The target is a transposase-like protein from Lactobacillales.

Target sequence: MTMQKHSSELNYARSSVYSLRYHLILVTKYRRDVLIGDIKTELEELLKSMTEQFSGKIIEINIMPDHVHMLIDASPKHSISSMMKGYKGVSARMLFMHHPEIKEKLCGGHLWQPSYFACTVSERSEDMIREYIIKQKKSKGKI

Starting minibinder sequence: MIDEKLTEFIISRIQEAETHSEALDRFLEVQELLESSDLSPEEFQEYSETAAIAFWFRIKELSQ

Predicted structure:
């Protein structure tokens, strides 16, 4: 006896062809330089753990004092807006709880600016832009 | 659709930053420009991707 849910199973076949990568950028409120030392270490652990909860993986992360830039492999199960809301909300709550001194540099109880940046990317796009940068430097005599 | 001169501007603007703070300034400036421009969603995505990648490489270069 054969299962008869062919239409829903056909929809699942489309997920096997996706490579879904994002550059994600969050900026601290007022661009305060707070993401340092133990705060930086905990933030990295939180972002890694949350990305795994979204069924994704951090490919590379760069935490600067006033912003985070992540390259992630994402699951199509979660919208970008949902993931970014989670990243911002959980990280702010946990970091304020464990590092209350941050509040002295941030008024209003917000760690992050309200906006965020997210775009899909490919390895091909990264290679193309790298090559363009190299060509631009050569044409300007900065060999 | 994609204007090569705008692509060059975006990359140069960000790559000419001399500090991490300036690189972020310039990245945010480019995003404001793109948001205020009359771009299709596809054009916005492509220029935004260019800016994000240029910013990524510049930050790594400045961190060496």
């Amino acid at each position: 006896m054969t299962m008869q849910k062919h239409s829903s199973e056909l929809n699942y076949a489309r997920s096997s062809v996706y490579s879904l990568r994002y550059h994600l950028i969050l900026v601290t409120k007022y661009r305060r330089d707070v993401l340092i030392g133990d705060i930086k270490t905990e933030l990295e652990e939180l972002l890694k753990s949350m990305t795994e909860q979204f069924s994704g993986k951090i490919i590379e992360i760069n935490i600067m004092p006033d912003h985070v830039h992540m390259l992630i492999d994402a699951s199509p199960k979660h919208s970008i807006s949902s993931m970014m809301k989670g990243y911002k909300g959980v990280s702010a709550r946990m970091l304020f709880m464990h590092h209350p001194e941050i509040k002295e540099k941030l008024c209003g109880g917000h760690l992050w600016q309200p906006s965020y940046f997210a775009c899909t990317v490919s390895e091909r796009s990264e290679d193309m832009i790298r090559e363009y940068i190299i060509k631009q430097k050569k044409s300007k005599g900065k060999i | 659709m994609i204007d090569e001169k705008l692509t060059e501007f975006i990359i140069s603007r960000i790559q000419e930053a001399e500090t991490h703070s300036e690189a972020l300034d310039r990245f945010l400036e480019v995003q404001e420009l793109l948001e205020s421009s009359d771009l299709s969603p596809e054009e916005f995505q492509e220029y935004s991707e260019t800016a994000a990648i240029a910013f990524w490489f510049r930050i790594k270069e400045l961190s060496q």

All structures and binding outcomes here are computed predictions, and none comes from an assay.

## Variant 1

With p.Ser21Val/p.Leu28Phe/p.Gln31Glu, the binder is predicted to hold the target far less firmly than the starting sequence, which remains the parent. Valine at binder position 21 keeps the backbone hydrogen bond to target Arg31 but lacks the hydroxyl that also bonded to it. Phe28 reaches target Val27, while Glu31 places a charge against target Phe117. The lost bond and the charge beside a nonpolar ring are both plausible costs.

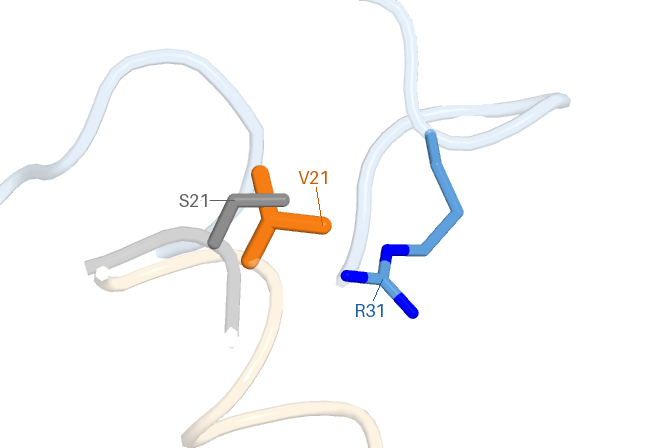
Binder edit p.Ser21Val beside target Arg31, with the old side chain gray, the new one orange and target residues blue. Each close-up shows one of several predicted models, with close polar atoms joined by dashes; the description keeps to bonds found in a majority of the models.

## Variant 2

The p.Glu49Ser/p.Phe55Arg/p.Glu61Thr variant's predicted affinity decreases sharply, and no reliable bound structure emerges. In the parent sequence, Glu49 hydrogen-bonds to target Ser122 and Ser125, Phe55 rests on target Ile25, His67 and His69, and Glu61 pairs with target Lys137. Shortening the acids and replacing the ring with a charge may remove too much at once.

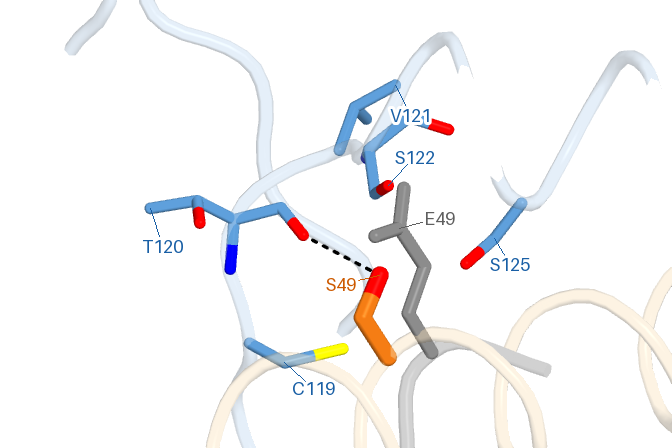
Binder edit p.Glu49Ser near target Cys119 to Ser122 and Ser125.

## Variant 3

According to the prediction, p.Glu8Asn/p.Asp25Gln/p.Gln45Tyr binds worse than the parent sequence. Asn8 stays against target Tyr132 and adds a backbone hydrogen bond to target Gln136. However, the salt bridge from binder position 25 to target Arg31 becomes a neutral hydrogen bond, and Tyr45 gives up the glutamine's bonds to target Thr120. These losses probably outweigh the gain.

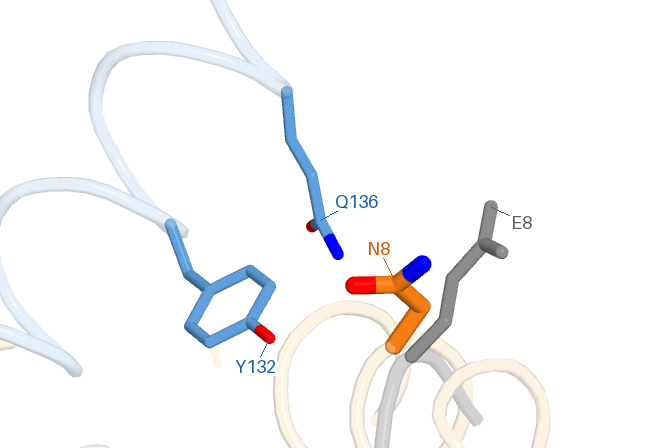
Binder edit p.Glu8Asn with target Tyr132 and Gln136.

## Variant 4

With p.Ile11Leu/p.Ser21Lys/p.Ala52Ile, the modelled binder holds the target more firmly. Lys21 forms salt bridges with target Asp33 and Asp66, apparently offsetting its closeness to the positive target Arg31. Ile52 extends beyond the alanine's contact with target His23 to reach Ile25 and Cys119, covering more of the strand surface. Leu11 keeps target Tyr132 and Ile133 but loses Ile129 and Gln136. No edit is tested alone, and all three carry forward into the new parent sequence.

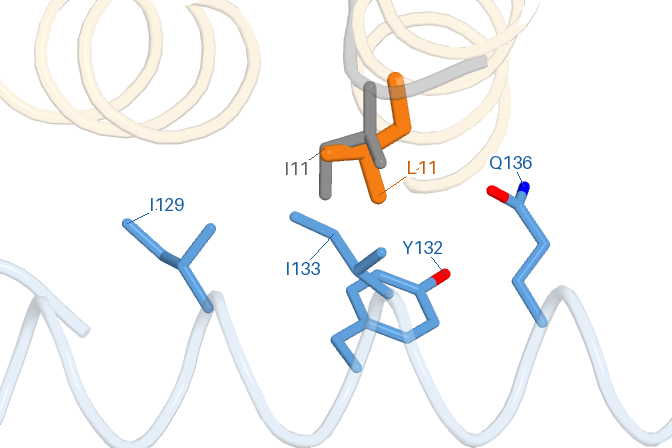
Binder edit p.Ile11Leu with target Ile129, Tyr132, Ile133 and Gln136.

## Variant 5

The p.Glu49Asp/p.Ile52Val/p.Lys60Arg variant's computed affinity decreases steeply. The smaller Val52 trades target Ile25 for Phe117, and Asp49, like the parent's glutamate, only grazes the target. Arg60 keeps the salt bridge to target Glu60 but approaches target Arg130. Reduced bulk at 52 and charge repulsion may contribute, as may a lost hydrogen bond between binder Gln45 and target Thr120.

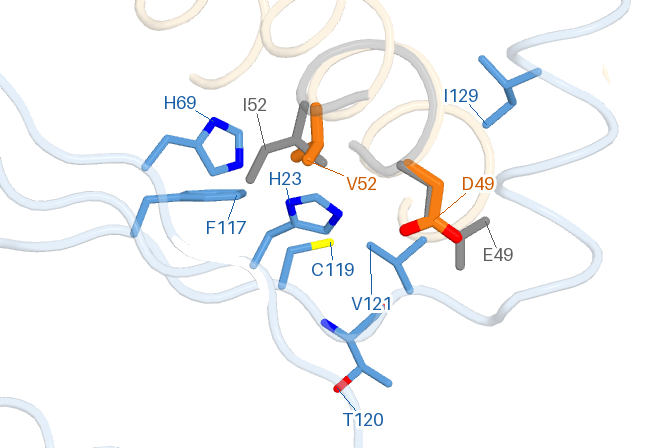
Binder edits p.Ile52Val and p.Glu49Asp near target His23, Phe117, Cys119 and Thr120.

## Variant 6

The prediction has p.Leu24Ala/p.Glu49Ser/p.Ala54Lys binding far worse than the parent sequence, with no dependable placement on the target. Binder Glu49 and Ala54 make only marginal contact in the parent, whereas Leu24 sits against target Val27, Arg31 and His67. Alanine would leave that space largely empty, which is one possible cause.

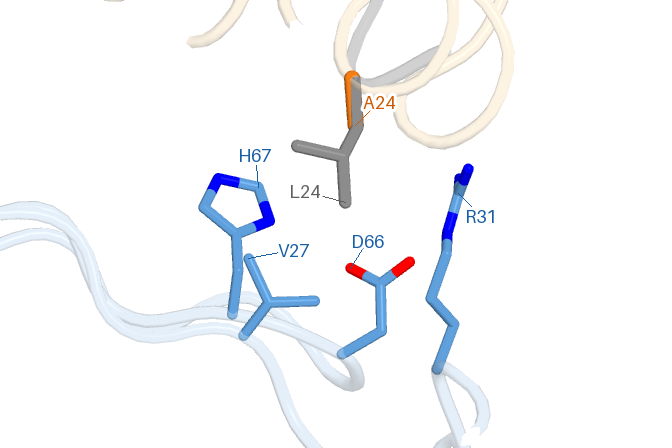
Binder edit p.Leu24Ala, overlaid on the parent's pose, with target Val27, Arg31, Asp66 and His67.

## Variant 7

With p.Thr50Phe/p.Ile52Leu/p.Phe57His, the binder is expected to hold the target much less firmly. Phe50 gains contact with target Ile129 and Tyr132, Leu52 exchanges target Ile25 for His69 and Phe117, and the more polar His57 moves from target Arg130 to Ile133. Contacts remain plentiful and do not readily explain the drop.

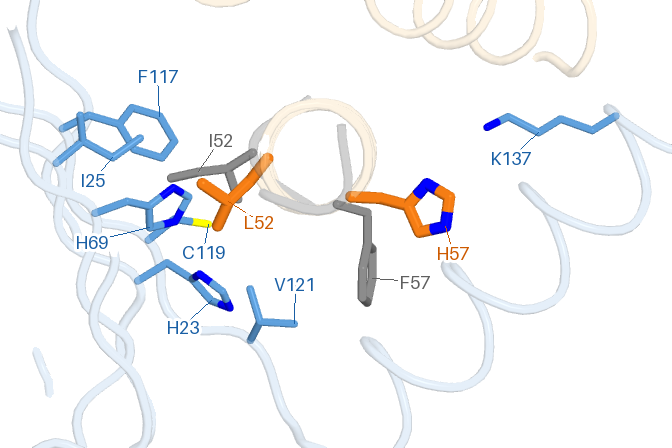
Binder edits p.Ile52Leu and p.Phe57His with target residues including His23, Ile25, Phe117 and Lys137.

## Variant 8

The p.Gln15Phe/p.Leu28Gln/p.Glu49Gln variant's predicted affinity increases. Phe15 gives up a hydrogen bond to target Lys137 but spreads across target Ile129, Tyr132 and Ile133, a helical face suited to an aromatic ring. Gln49 has the glutamate's length but can donate hydrogen bonds, and it engages the target's Thr120 backbone and Ser125. Gln28 loses the leucine's contact with target Phe117.

The binder also shifts, so that its Glu46 pairs with target Arg124 and its Gln45 releases target Thr120. The three edits together define the new parent sequence.

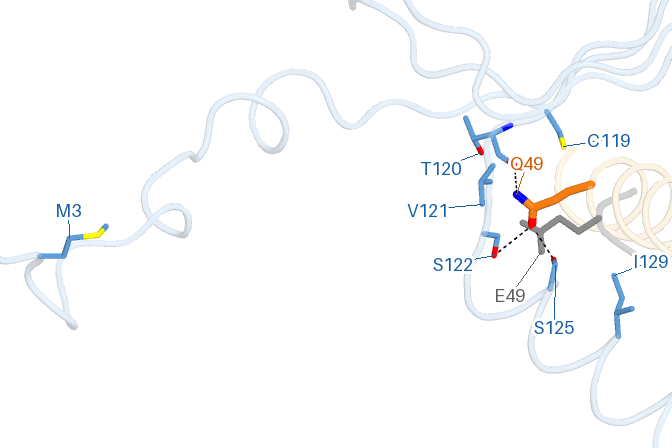
Binder edit p.Glu49Gln with target Cys119 to Ser122, Ser125 and Ile129.

## Variant 9

According to the prediction, p.Glu16Asp/p.Gln31Asp/p.Trp56Tyr binds worse than the parent sequence. Asp16 finds target Lys142 and Tyr56 hydrogen-bonds to target Glu60, but the smaller ring no longer reaches target Leu71. Asp31 again sets an acid against target Phe117, and binder Phe15 slips off target Ile129 and Tyr132. The new polar contacts seem not to repay the lost packing.

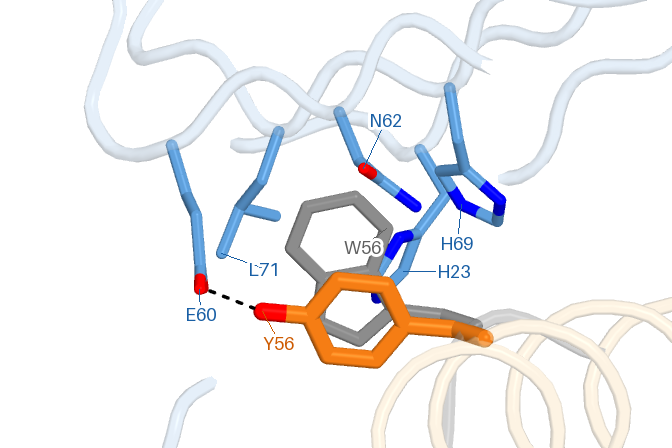
Binder edit p.Trp56Tyr with target His23, Glu60, Asn62, His69 and Leu71.

## Variant 10

With p.Asp25Ser/p.Gln31Asp/p.Phe55Trp, the modelled binder holds the target far less firmly. Trp55 touches target Ile25 and His67 just as phenylalanine does. Ser25 reduces the salt bridge with target Arg31 to a hydrogen bond, and Asp31 lies on target Phe117. Both features recur from earlier weakened variants, making them the likelier causes.

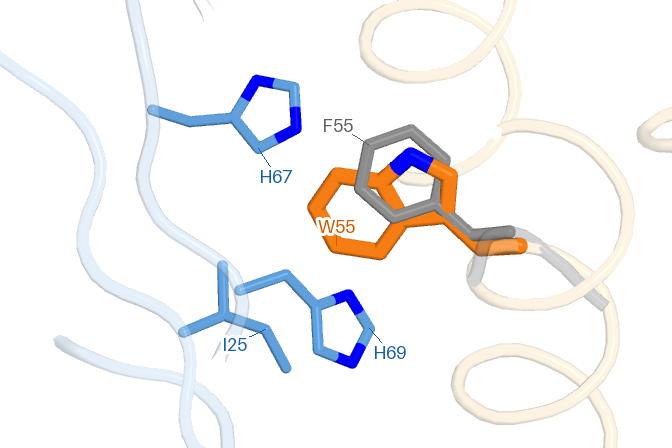
Binder edit p.Phe55Trp with target Ile25, His67 and His69.

## Variant 11

The p.Leu11Val/p.Ser12Leu/p.Glu46Asp variant's computed affinity decreases. Val11 trades target Ile129 for Ile133, Leu12 only brushes target Gln136, and binder Phe15 loses part of its hold on the same helix. Asp46 drops the salt bridge to target Arg124, perhaps because it is too short.

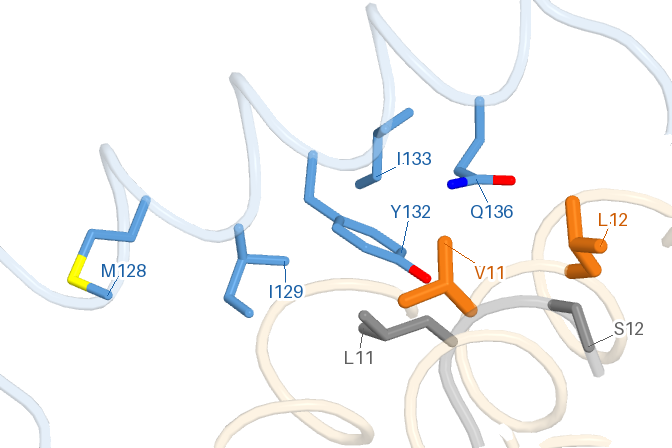
Binder edits p.Leu11Val and p.Ser12Leu with target Met128, Ile129, Tyr132, Ile133 and Gln136.

## Variant 12

In the prediction, p.Gln28His/p.Ile52Met/p.Lys60Pro binds far worse than the parent sequence. His28 gains contact with target Phe117, and Met52 keeps the isoleucine's partners, though with a more flexible side chain. Pro60 removes the salt bridge to target Glu60 and, lacking a backbone NH, may disturb the end of the binder's third helix.

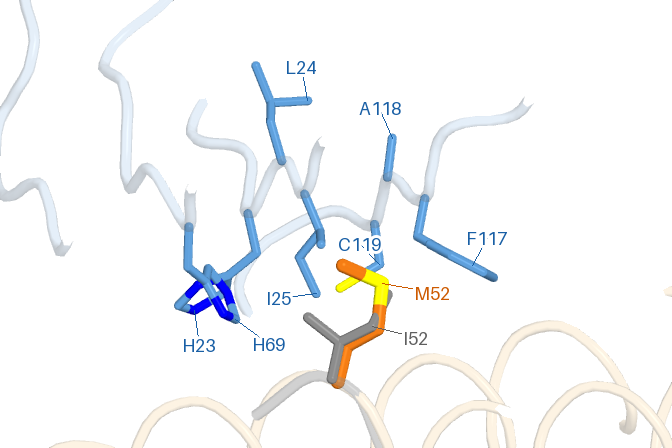
Binder edit p.Ile52Met with target His23, Ile25 and Phe117 to Cys119.

## Variant 13

With p.Leu11Tyr/p.Glu46Met/p.Lys60Asn, the binder is predicted to hold the target much less firmly. Tyr11 meets the same target residues as leucine, Ile129 and Tyr132, despite its bulk. Met46 cannot pair with target Arg124, and Asn60 replaces the salt bridge to target Glu60 with a hydrogen bond to target Asn62. Losing these charge pairs together may explain the decline.

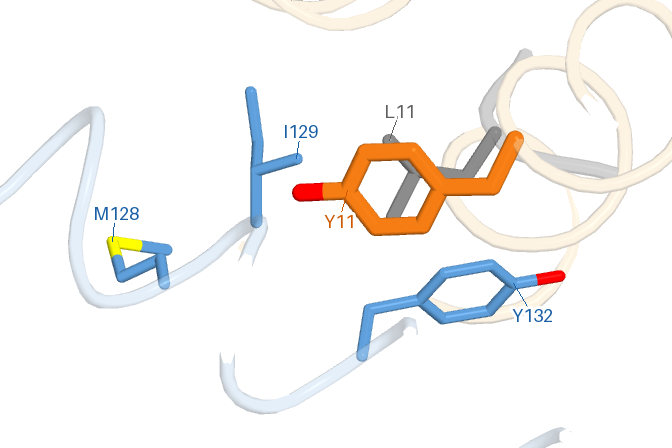
Binder edit p.Leu11Tyr with target Met128, Ile129 and Tyr132.

## Variant 14

The p.Leu24Tyr/p.Gln49Asn/p.Ile52Thr variant's predicted affinity decreases greatly, and the complex cannot be modelled with confidence. Tyrosine may crowd the leucine's site by target Val27 and His67. Asparagine may fall short of target Thr120 and Ser125, and threonine brings a hydroxyl to the largely nonpolar patch around target Ile25 and Phe117.

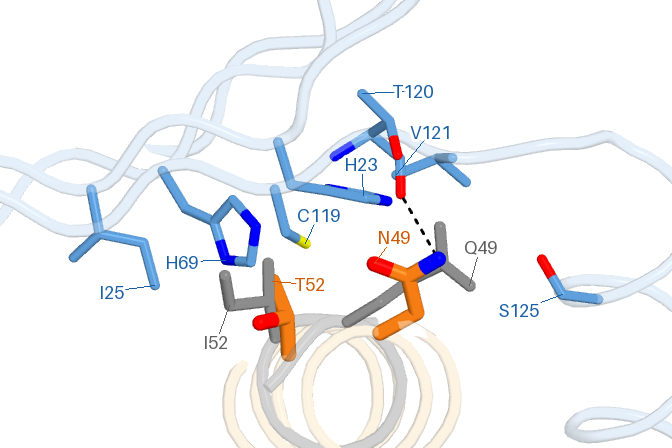
Binder edits p.Ile52Thr and p.Gln49Asn near target His23, Ile25, Cys119, Thr120 and Ser125.

## Variant 15

According to the prediction, p.Gln28Leu/p.Ile53Pro/p.Lys60Arg binds about as well as the parent sequence, which is retained. Leu28 regains target Phe117, Pro53 still touches target Ile129, and Arg60 preserves the salt bridge to target Glu60. Binder Gln49 loses target Ser125 while Gln45 recovers target Thr120, so gains and losses may cancel. The result suggests that arginine alone does not explain variant 5.

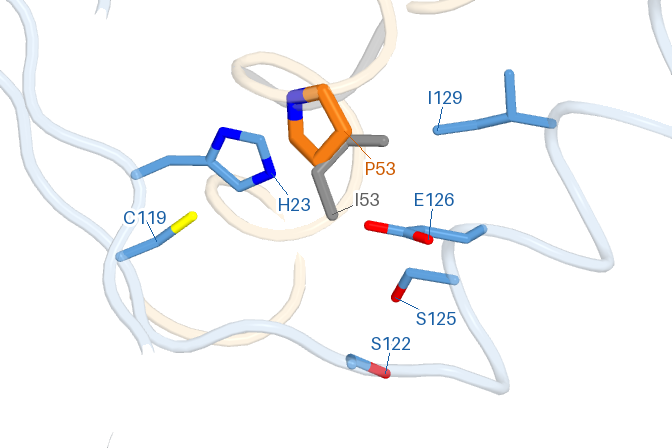
Binder edit p.Ile53Pro with target residues including Ser125, Glu126 and Ile129.

## Variant 16

With p.Phe27Leu/p.Phe55Trp/p.Ile59Phe, the modelled binder holds the target more firmly. Leu27 keeps target Phe117 but leaves Ile25. Trp55 covers target Ile25 and His67 and now His69 too, while Phe59 adds target Asn62 to the isoleucine's contact with Met64. Binder Trp56 hydrogen-bonds to target Glu60 as the salt bridge from binder Lys60 disappears.

Tryptophan at 55 also appears in variant 10, so its value may depend on its companions, perhaps including room freed by the smaller Leu27. All three edits enter the parent sequence.

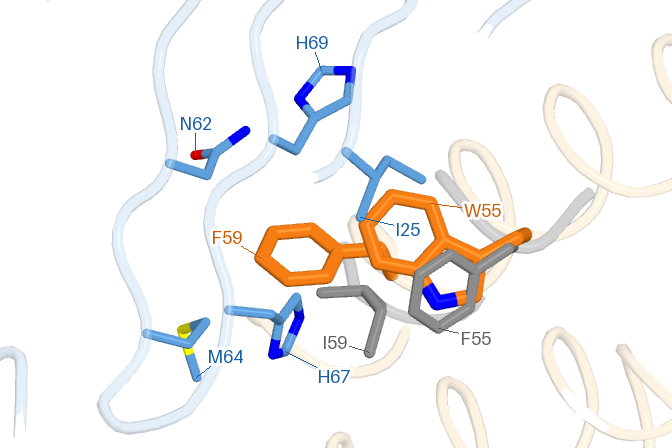
Binder edits p.Phe55Trp and p.Ile59Phe with target Ile25, Asn62, Met64, His67 and His69.

## Variant 17

The p.Thr7Ile/p.Leu11Ile/p.Phe59Pro variant's computed affinity decreases sharply, leaving no trustworthy binding pose. In the parent sequence, Thr7 and Leu11 touch target Met128 and Tyr132 respectively. Isoleucine at 11 is compatible with the starting complex, so suspicion falls more on Pro59, which removes the ring from target Asn62 and Met64 and may distort the binder's helix.

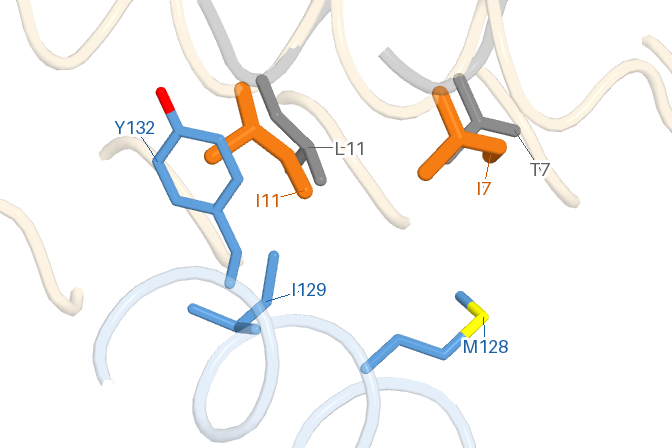
Binder edits p.Leu11Ile and p.Thr7Ile with target Met128, Ile129 and Tyr132.

## Variant 18

The prediction has p.Glu8Tyr/p.Ala54Ile/p.Phe59Met binding worse than the parent sequence. Tyr8 gains a backbone hydrogen bond to target Tyr132 and contacts with target Gln136, Lys140 and Ile143. However, Met59 leaves target Asn62 and Met64, Ile54 makes weaker contact than alanine with target Ile129, and binder Phe15 loses target Ile129 and Tyr132. Contacts toward the target's tail appear not to compensate.

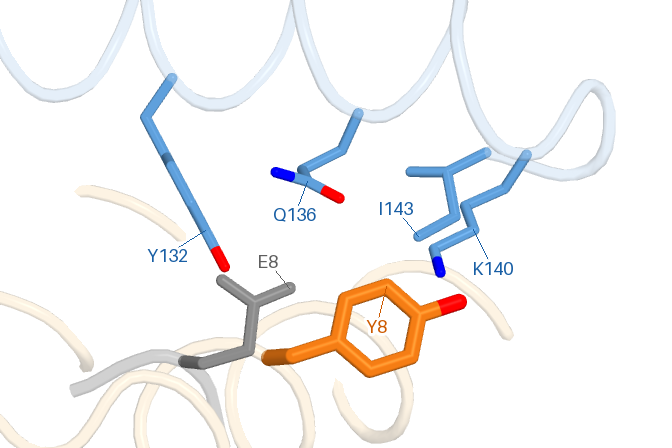
Binder edit p.Glu8Tyr with target Tyr132, Gln136, Lys140 and Ile143.

## Overall result

The best design is variant 16, which accumulates the edits of variants 4, 8 and 16. It is predicted to bind far better than the starting sequence, with a confidently modelled interface.

Final sequence: MIDEKLTEFILSRIFEAETHKEALDRLQEVQELLESSDLSPEEFQEYSQTAIIAWWFRFKELSQ

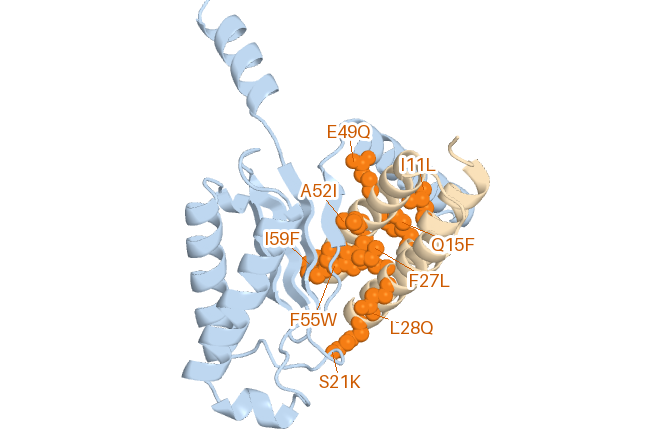
The whole final complex, with the target pale blue, the binder pale orange and side chains that differ from the start as orange spheres.

## What the predictions favor

Because every variant combines edits, single-position preferences are inferences. On the target's strands and adjoining loops, the predictions favor substantial hydrophobic side chains: binder Leu24 against target Val27 and His67, Ile52 against His23 and Phe117 to Cys119, and aromatic Trp55, Trp56 and Phe59 across Ile25, Glu60, Asn62, Met64 and His69. On the target helix bearing Ile129, Tyr132 and Ile133, they favor binder Leu11, Phe15 and Phe57.

Around this core, the favored polar residues match their partners in charge and reach. Binder Lys21 pairs with target Asp33 and Asp66, Asp25 with target Arg31, and Glu46 with target Arg124, while Gln49 bonds to target Thr120 and Ser125.

The predictions argue against shortening binder residue 46 or 49, neutralizing Asp25, replacing Leu24 or Ile52, and putting an acid at binder position 31 beside target Phe117. Proline at binder position 59 or 60 occurs only in much weakened predictions, although it appears tolerated at 53.